# An antibody against a Leucobacter helix-turn-helix protein

Our starting design was an antibody Fv that sat against the helices and adjoining loops of a Leucobacter helix-turn-helix protein, mostly through its heavy chain. All structures here were modeled, and the effects on binding are estimates that no experiment has tested.

The target: MLLVRQEIGDVLRDFRLQKGRTLRQVAGDASVALGYLSEVERGQKEASSEILAAVADALDTPLSVILGEVSERLAIVEGLSLPMPSRVPDTVPVELVSGYGSELVTR

The starting design, numbered sequentially along each chain: VH: EVQLVESGGGLVQPGGSLRLSCAASGYDITYYLMNWVRQAPGKGLEWMGWILAHDDSTIYADSVKGRFTFSLDTSKSTAYLQMNSLRAEDTAVYYCARGLYSGESQYWGQGTLVTVSS VL: DIQMTQSPSSLSASVGDRVTITCKASQNIDDELAWYQQKPGKAPKALIYSATRLASGVPYRFSGSGSGTDFTLTISSLQPEDFATYYCQQLDINGSTFGQGTKVEIK

In silico complex, binder last:
């Protein structure tokens, strides 16, 4: 089962640890309770968008970078959790529209 | 799409210097670890260290500490490996690799060969 | 320093065989271990992150298990394209270490 809060927590922990910051330091800078942030990192609580923004600011890291990393990790899990769906578009194959040959050439 | 391309490898004499580049595209290199890994011909992988542009932190493996320097130019989205006082045992394919603390979201370049020989 | 001991150093197996490769850390590293496949003349390709998480695009016949000091990469049914050398890597804020590698040969 895919739990978004677990991936968010893991990502926040990764960015915190690579900067050498403690939970206490980040919680203080984000004005959140230490125990609350600990539960968020462990995936035991859902953080609101306001809390995510505050934690991102405390990590001096754009929220878009954090959410982008979460998105990358979810994509890996989604590829593992489901049978590979046929790439059959409703009207036009993505391959024909993109001209790049694969599914994931999207932008 | 994340891509890493190493360049700058070649033949160099012992005691010489060489600078390798790792051009990154598809992401902001400021917030991710950039690892350097090398592989001598016929040998295993050797982690050399990492740099994080966000806070200018670096860690070097003992085998290269003092002789090699990592740097970044975030405006060019490029990491650099400056190698000085090269020795025959530095002959290897050199890779750059993006990662985070856990090792997730890793991407590798194709590598560039450095040959140190008289 | 953390040392990673990989075994076996090489093995030969037939297509369809179940193959296991082990990696032992000199101290507890929790789940901070990755597995890589490398074919001759190519860059390493990530297979497994965080001891058990399958990387994007990696076939389901690959799996990782273990935590603490003992880790295993399993190929449930060996295919001809799985001829390669496999490496484990421990990941630590203060440094990283690769195992010595395991060469898998197909008979």
């Amino acid at each position: 089962m895919l739990l978004v809060r677990q991936e968010i927590g893991d990502v926040l922990r990764d960015f915190r640890l690579q900067k050498g910051r403690t939970l206490r330091q980040v919680a203080g800078d984000a004005s959140v309770a230490l125990g609350y942030l600990s539960e968020v990192e462990r995936g035991q609580k859902e953080a609101s968008s306001e809390i995510l923004a505050a934690v991102a600011d405390a990590l001096d890291t754009p929220l878009s970078v954090i959410l982008g990393e979460v998105s990358e990790r979810l994509a890996i899990v989604e590829g593992l959790s489901l049978p590979m769906p046929s790439r059959v578009p409703d009207t036009v194959p993505v391959e024909l529209v993109s001209g790049y040959g694969s599914e994931l050439v999207t932008r | 799409e994340v891509q890493l391309v190493e360049s700058g490898g070649g033949l160099v004499q012992p005691g010489g210097s060489l600078r390798l580049s790792c051009a990154a595209s598809g992401y902001d290199i400021t917030y991710y670890l950039m690892n350097w890994v090398r592989q001598a011909p016929g040998k295993g992988l050797e982690w050399m260290g990492w740099i994080l542009a966000h806070d200018d932190s670096t860690i070097y493996a003992d085998s290269v500490k003092g002789r090699f320097t990592f740097s970044l130019d975030t405006s060019k989205s490029t990491a650099y490996l400056q190698m000085n006082s090269l020795r025959a045992e530095d002959t290897a394919v050199y890779y750059c690799a993006r990662g985070l603390y856990s090792g997730e979201s890793q991407y590798w370049g194709q590598g560039t060969l450095v040959t140190v020989s008289s | 320093d953390i040392q990673m001991t990989q075994s076996p150093s090489s093995l030969s197996a037939s297509v369809g065989d179940r193959v296991t490769i082990t990696c032992k850390a000199s101290q507890n590293i929790d789940d901070e271990l990755a597995w890589y496949q490398q074919k001759p003349g190519k860059a390493p390709k990530a297979l497994i992150y965080s001891a058990t998480r399958l990387a994007s695009g990696v076939p389901y016949r690959f799996s990782g298990s273990g935590s603490g000091t003992d880790f295993t990469l399993t190929i449930s049914s060996l295919q001809p394209e799985d001829f390669a050398t496999y490496y484990c890597q421990q990941l630590d804020i203060n440094g990283s270490t690769f195992g010595q590698g395991t060469k898998v040969e197909i008979k």

Heavy-chain Y31 lay on target T61, P62 and V65, while heavy-chain L100 and Y101 covered the helical surface around target F15. Heavy-chain Y32 and S105 hydrogen-bonded to target E69, and heavy-chain R98 paired with target E72. The light chain added salt bridges to target E7 and D10 and a contact with target Q18.

Each variant was built from, and compared with, the best design so far, which we will call the parent sequence.

## 1. Heavy-chain S102Y and S105W

Two CDR-H3 serines became aromatics. S102 had hydrogen-bonded to target D14, and S105 to target E69. The variant was predicted to bind more weakly and was dropped. Both residues lost their bonds as the antibody shifted, suggesting that at least one ring was too bulky for its polar site.

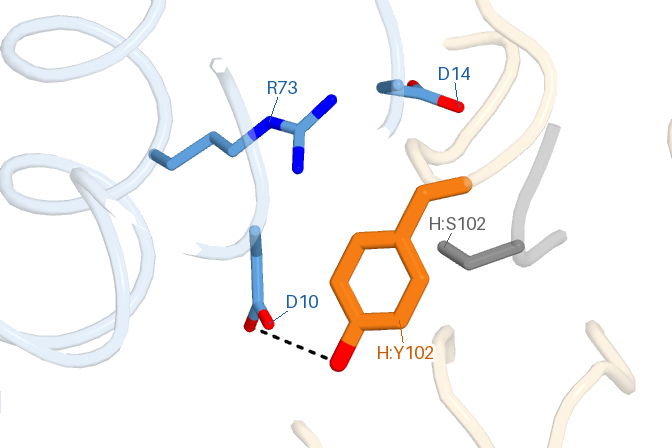
Heavy-chain S102Y, with the old side chain gray, the new one orange, and target D10, D14 and R73 blue. Only one of the repeated predictions is pictured each time, with dashes for its possible hydrogen bonds; the text goes by what most predictions agree on, which may be fewer bonds.

## 2. Heavy-chain R98K

Lysine replaced the CDR-H3 arginine that formed a salt bridge with target E72. This mutation was expected to enhance affinity, and the variant became the parent sequence. Yet the lysine only grazed target E69, the bridge was gone, and heavy-chain E104 and S105 lost contacts in a shifted pose. The positive charge survived, but the contacts do not explain the gain.

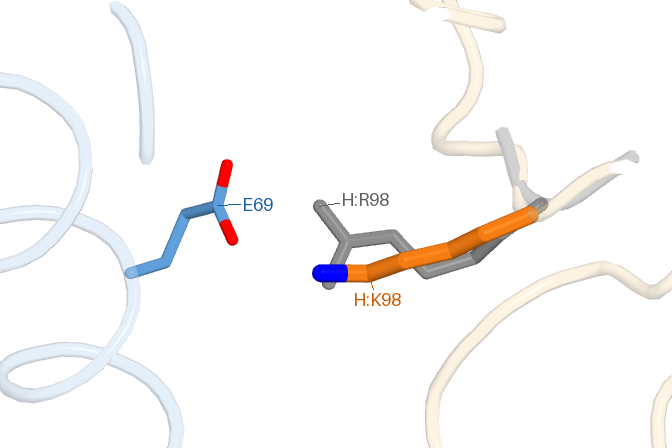
Heavy-chain R98K beside target E69, with the old binder superimposed on the new pose.

## 3. Heavy-chain Y101W

This CDR-H3 tyrosine had rested against target D14, L17 and Q18. Tryptophan was expected to hurt binding greatly, so tyrosine stayed. The larger ring kept target L17 and Q18 but lost D14 as the antibody moved. It probably fitted this stretch of helix less well.

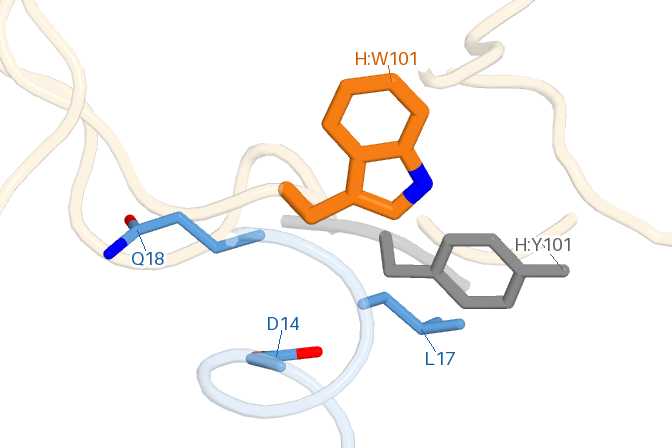
Heavy-chain Y101W with target D14, L17 and Q18.

## 4. Heavy-chain Y32G

In CDR-H1, glycine replaced a tyrosine that packed against target F15 and E69 and hydrogen-bonded to the latter. The variant was inferior by the score and was set aside. The antibody adopted a different pose, in which the glycine backbone bonded to target E69. That bond apparently could not make up for the missing ring.

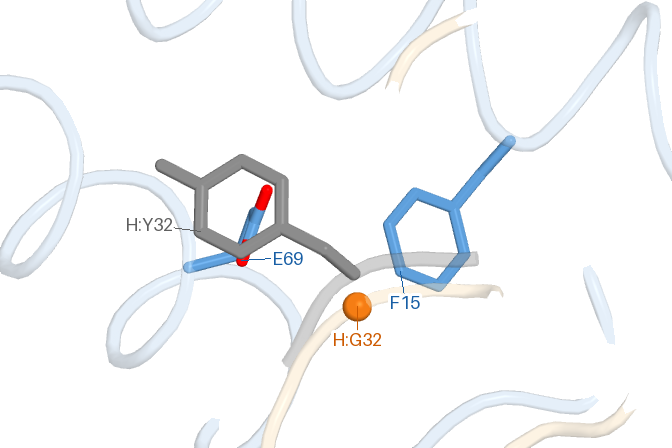
Heavy-chain Y32G near target F15 and E69, with the old binder overlaid on the new pose.

## 5. Heavy-chain H54N, K98R and E104K; light-chain T52S

Heavy-chain H54, in CDR-H2, had touched target K19 and hydrogen-bonded to target D60. Heavy-chain K98 had brushed target E69, while heavy-chain E104 in CDR-H3 and light-chain T52 in CDR-L2 had no consistent partner. Together, the mutations were predicted to tighten binding, and all four entered the parent sequence.

In a new pose, heavy-chain N54 hydrogen-bonded to target K19 and the D60 backbone. The restored arginine bridged to target E69 and E72, and heavy-chain K104 paired with target E7 and leaned on R73. Better charge matching with this acidic surface plausibly helped, though no single mutation can take the credit.

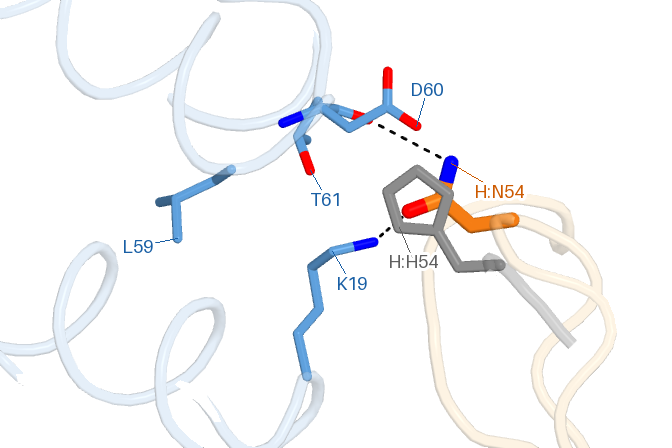
Heavy-chain H54N among target K19, L59, D60 and T61.

## 6. Heavy-chain Y31N, Y32Q and K104R; light-chain I93T

The two CDR-H1 tyrosines had covered target T61, P62, V65, F15 and E69. Heavy-chain K104 had contacted target E7 and R73, and light-chain I93, in CDR-L3, target Q18 and G20. Far inferior by the score, this variant was discarded. It could not be placed reliably on the target, so blaming the two missing rings is only a reasonable guess.

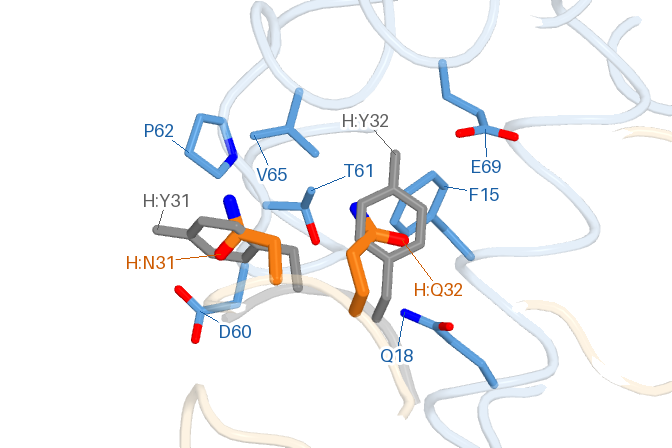
Heavy-chain Y31N and Y32Q, overlaid on the earlier pose, near target F15, Q18, P62, V65 and E69.

## 7. Heavy-chain Y32F and L52Y

Y32 had offered its hydroxyl to target E69, while L52, in CDR-H2, had only skimmed target Q18 and K19. The pair was expected to reduce affinity sharply and was not kept. In a shifted pose, the new tyrosine hydrogen-bonded to target Q18, and the phenylalanine lay against target F15 and V65 with no bond to E69. Either the missing hydroxyl or the added bulk could have been responsible.

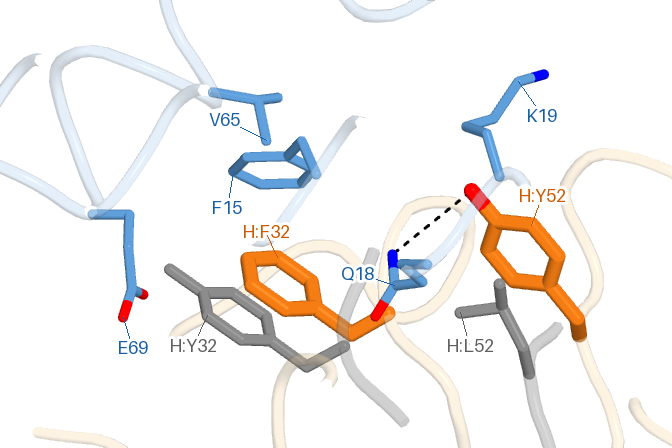
Heavy-chain Y32F and L52Y with target F15, Q18, K19, V65 and E69.

## 8. Heavy-chain S102G; light-chain I93Y

By now the CDR-H3 serine made only glancing contact with target D14 and R73, and the CDR-L3 isoleucine sat against target Q18 and G20. The variant was superior by the score and took over as the parent sequence.

The antibody settled differently, with the tyrosine on target G20 and the glycine making no lasting contact. A ring may suit the exposed backbone at target G20, or glycine may have let CDR-H3 relax, but the two effects were not separated.

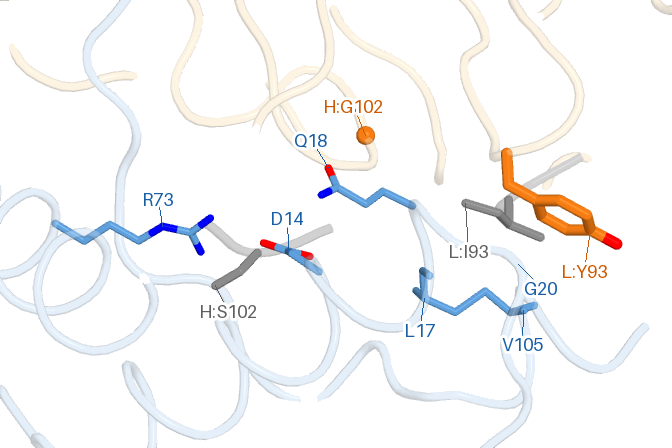
Light-chain I93Y and heavy-chain S102G with target D14, L17, Q18, G20 and R73.

## 9. Heavy-chain N54Y

The CDR-H2 asparagine had hydrogen-bonded to target K19 and the backbone of target D60. With tyrosine, predicted binding was much weaker, and asparagine was retained. The ring touched both residues and still bonded to target D60, but the original pair of bonds was gone and the pose was different. A compact polar group seemed better suited to linking this helix and loop.

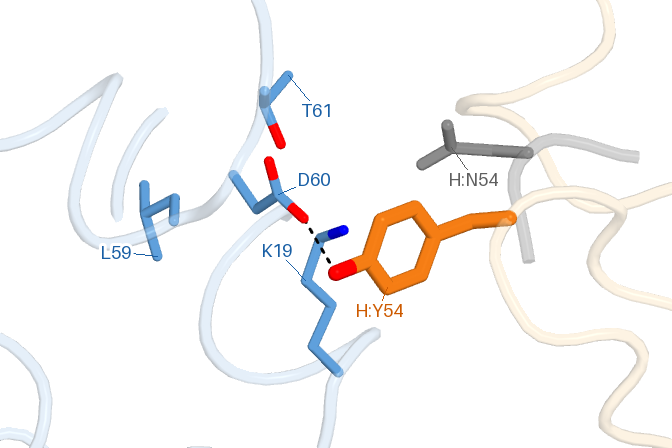
Heavy-chain N54Y beside target K19, L59, D60 and T61.

## 10. Heavy-chain Y31S, L33H and L52E; light-chain L54F

Heavy-chain Y31 had covered target T61, P62 and V65, and heavy-chain L33 and L52, in CDR-H1 and CDR-H2, both met target Q18. Light-chain L54, in CDR-L2, had no regular contact. The combination was expected to hurt severely and went no further. No dependable pose emerged, although trading three packing side chains for polar ones is a plausible cause.

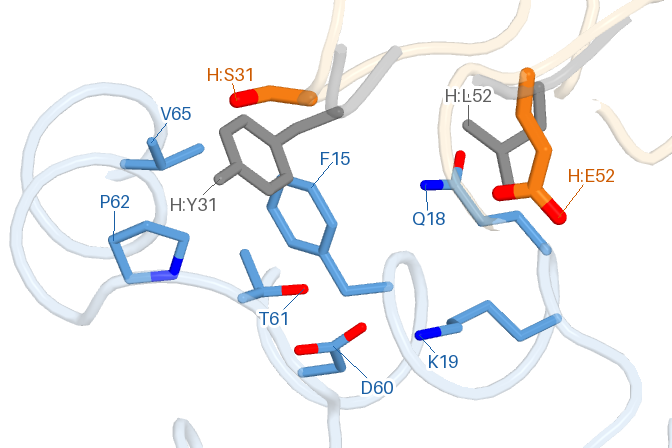
Heavy-chain Y31S and L52E, placed on the earlier pose, near target Q18, K19, T61, P62 and V65.

## 11. Heavy-chain L100I

This CDR-H3 leucine had nestled against target F15 and E69. Its isomer was expected to reduce affinity, so the parent sequence stood. Isoleucine kept target F15 but exchanged E69 for D14, and heavy-chain D55 slipped off target K19. Branching nearer the backbone probably altered the fit, at a cost that new contacts elsewhere did not repay.

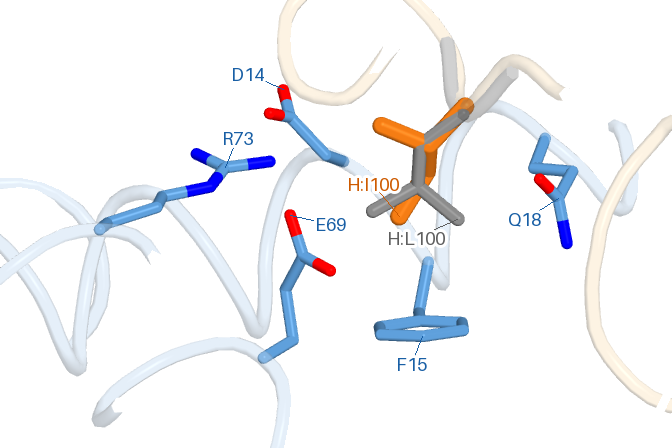
Heavy-chain L100I near target D14, F15 and E69, with the old binder superimposed on the new pose.

## 12. Heavy-chain Y32E

Glutamate replaced the CDR-H1 tyrosine that leaned on and hydrogen-bonded to target E69. The variant was predicted to bind far more weakly and was rejected. The new side chain touched target F15 but brought negative charge close to E69, and heavy-chain K104 lost a salt bridge to target D14. Repulsion likely compounded the loss of the ring.

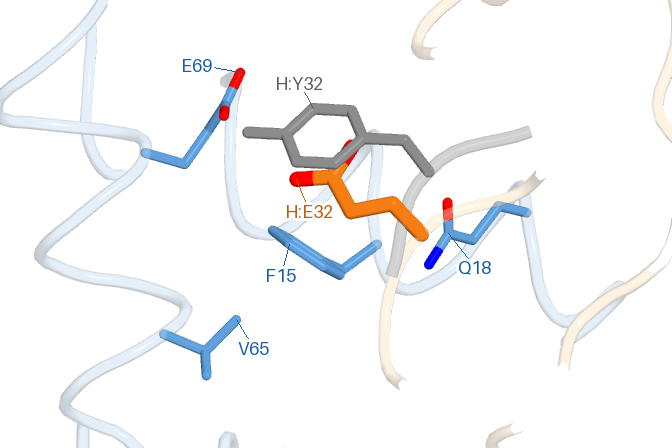
Heavy-chain Y32E with target F15, Q18, V65 and E69.

## 13. Heavy-chain L52V and Y107F

L52 had packed against target Q18, and Y107, in CDR-H3, had hydrogen-bonded to target E72. These mutations were expected to hurt, and neither was carried forward. Both new side chains scarcely reached their partners as the pose shifted. Shortening the leucine, removing the hydroxyl, or both may have loosened the fit.

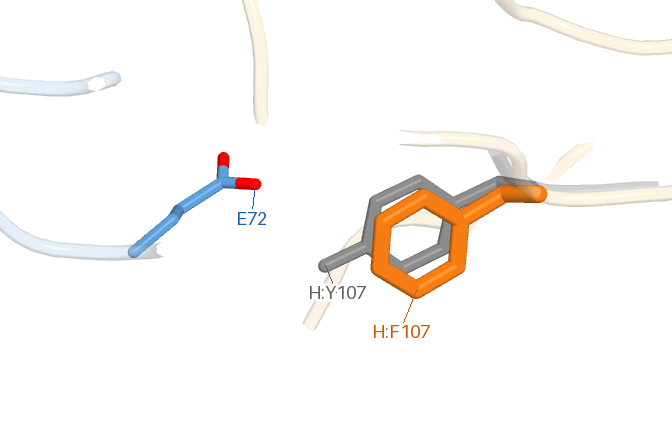
Heavy-chain Y107F beside target E72, with the old binder overlaid on the new pose.

## 14. Heavy-chain R98Y

Tyrosine took the place of the CDR-H3 arginine paired with target E72. A large reduction in affinity was expected, and arginine stayed. The tyrosine found no stable partner, while heavy-chain Y32 and D55 lost packing. Recall that lysine had done well without that salt bridge. The likelier problem was therefore losing a flexible, positive side chain near an acidic patch.

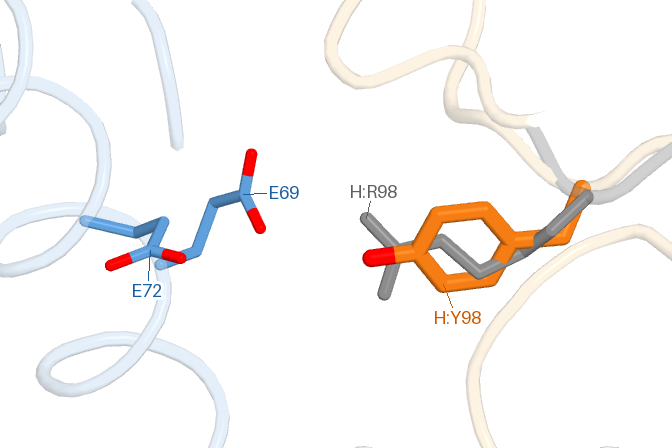
Heavy-chain R98Y with target E69 and E72.

## 15. Heavy-chain Y32W, R98Y and L100I; light-chain Y49R

The three heavy-chain residues had together engaged target F15, E69 and E72, whereas light-chain Y49, in the framework, had no persistent contact. By the score this variant was greatly inferior, and it was dropped. Its placement was too uncertain to interpret, but heavy-chain R98Y and L100I had each been unfavorable alone and probably contributed.

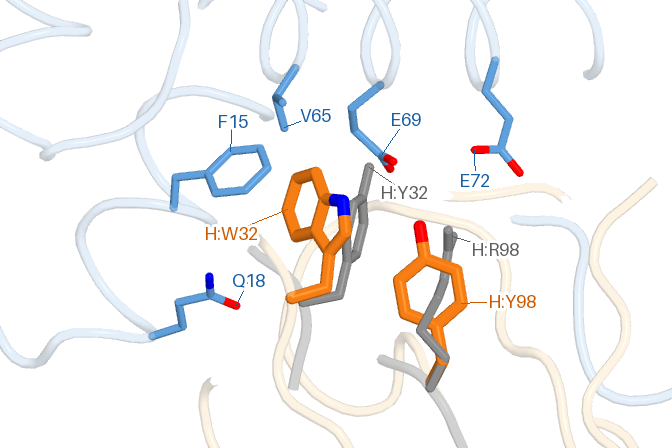
Heavy-chain Y32W and R98Y, set onto the earlier pose, near target F15, Q18, V65, E69 and E72.

## 16. Heavy-chain K104Y; light-chain Y49V

In this parent sequence, the CDR-H3 lysine formed a salt bridge with target D14, despite lying near target R13. The framework tyrosine had no steady partner. Weaker binding was predicted, so both mutations were left behind. Heavy-chain Y104 rested on target R73, the valine made no lasting contact, and heavy-chain Y32 and D55 lost packing. The missing charge pair may have mattered, though a framework effect remained possible.

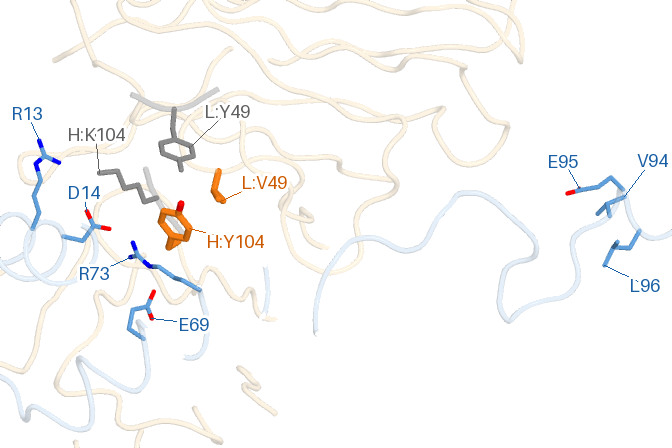
Heavy-chain K104Y and light-chain Y49V with target R13, D14, E69 and R73.

## 17. Heavy-chain R98F; light-chain N28Q, S56Y and Y93F

Heavy-chain R98 had paired with target E72. Light-chain S56, in CDR-L2, had touched target I76, and light-chain Y93 target G20, while light-chain N28, in CDR-L1, had no regular partner. The variant was predicted to bind much more weakly and was not adopted.

Light-chain Y56 kept target I76, and light-chain F93 spread across target Q18, K19 and G20. However, heavy-chain F98 made no stable contact, and heavy-chain S105 and Y107 lost their hydrogen bonds. The resemblance to heavy-chain R98Y makes the arginine's replacement the leading suspect.

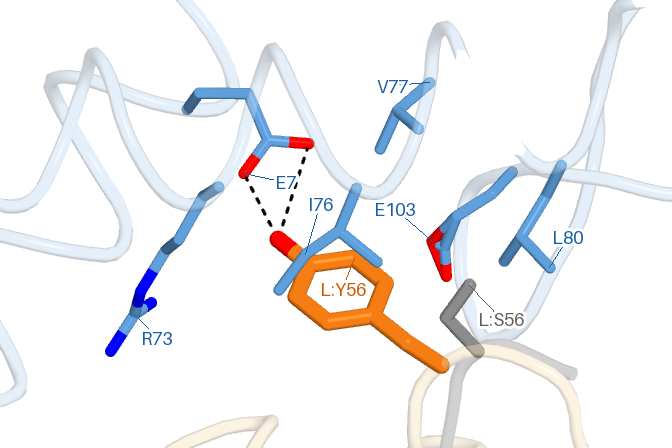
Light-chain S56Y near target R73, I76, V77 and L80, with the old binder superimposed on the new pose.

## What this target wants from a binder

The best design was variant 8, far superior to the start by the score and modeled with a confident interface. It carried heavy-chain H54N, S102G and E104K, with light-chain T52S and I93Y.

Its sequence: VH: EVQLVESGGGLVQPGGSLRLSCAASGYDITYYLMNWVRQAPGKGLEWMGWILANDDSTIYADSVKGRFTFSLDTSKSTAYLQMNSLRAEDTAVYYCARGLYGGKSQYWGQGTLVTVSS VL: DIQMTQSPSSLSASVGDRVTITCKASQNIDDELAWYQQKPGKAPKALIYSASRLASGVPYRFSGSGSGTDFTLTISSLQPEDFATYYCQQLDYNGSTFGQGTKVEIK

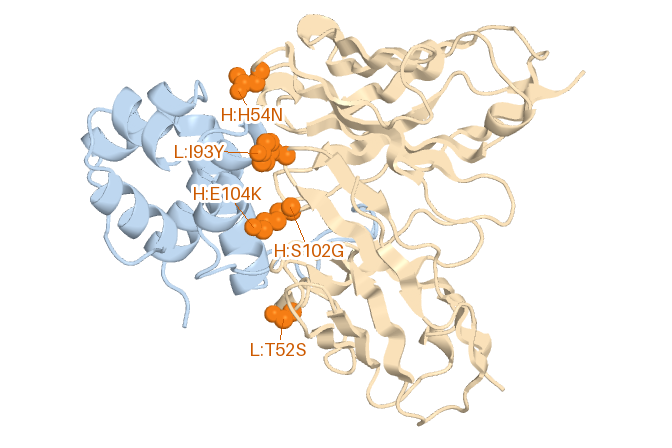
The whole final complex, with the target pale blue, the binder pale orange, and side chains that differ from the start as orange spheres.

So what should we take away? The predictions favored closely fitted packing around target F15 and Q18, with leucine at heavy-chain 100 and tyrosine at 101, where even similar side chains fared worse. Tyrosine at heavy-chain 32 offered target E69 both a ring and a hydrogen bond. Heavy-chain Y31, L33 and L52 completed the packing, although they were only changed alongside other residues.

Near the acidic target residues D14, E69 and E72, the predictions favored positive charge: lysine or arginine at heavy-chain 98 and, less certainly, lysine at 104, supported by hydroxyls at 105 and 107. Compact, polar asparagine at heavy-chain 54 suited target K19 and D60. Glycine at heavy-chain 102 and tyrosine at light-chain 93 were favored as a pair.

The predictions argued against an acid facing target E69, aromatics at heavy-chain 98, larger rings at heavy-chain 54 or 101, and making several packing residues polar at once. A new contact alone was a poor guide, because a mutation often moved the whole antibody and cost contacts elsewhere.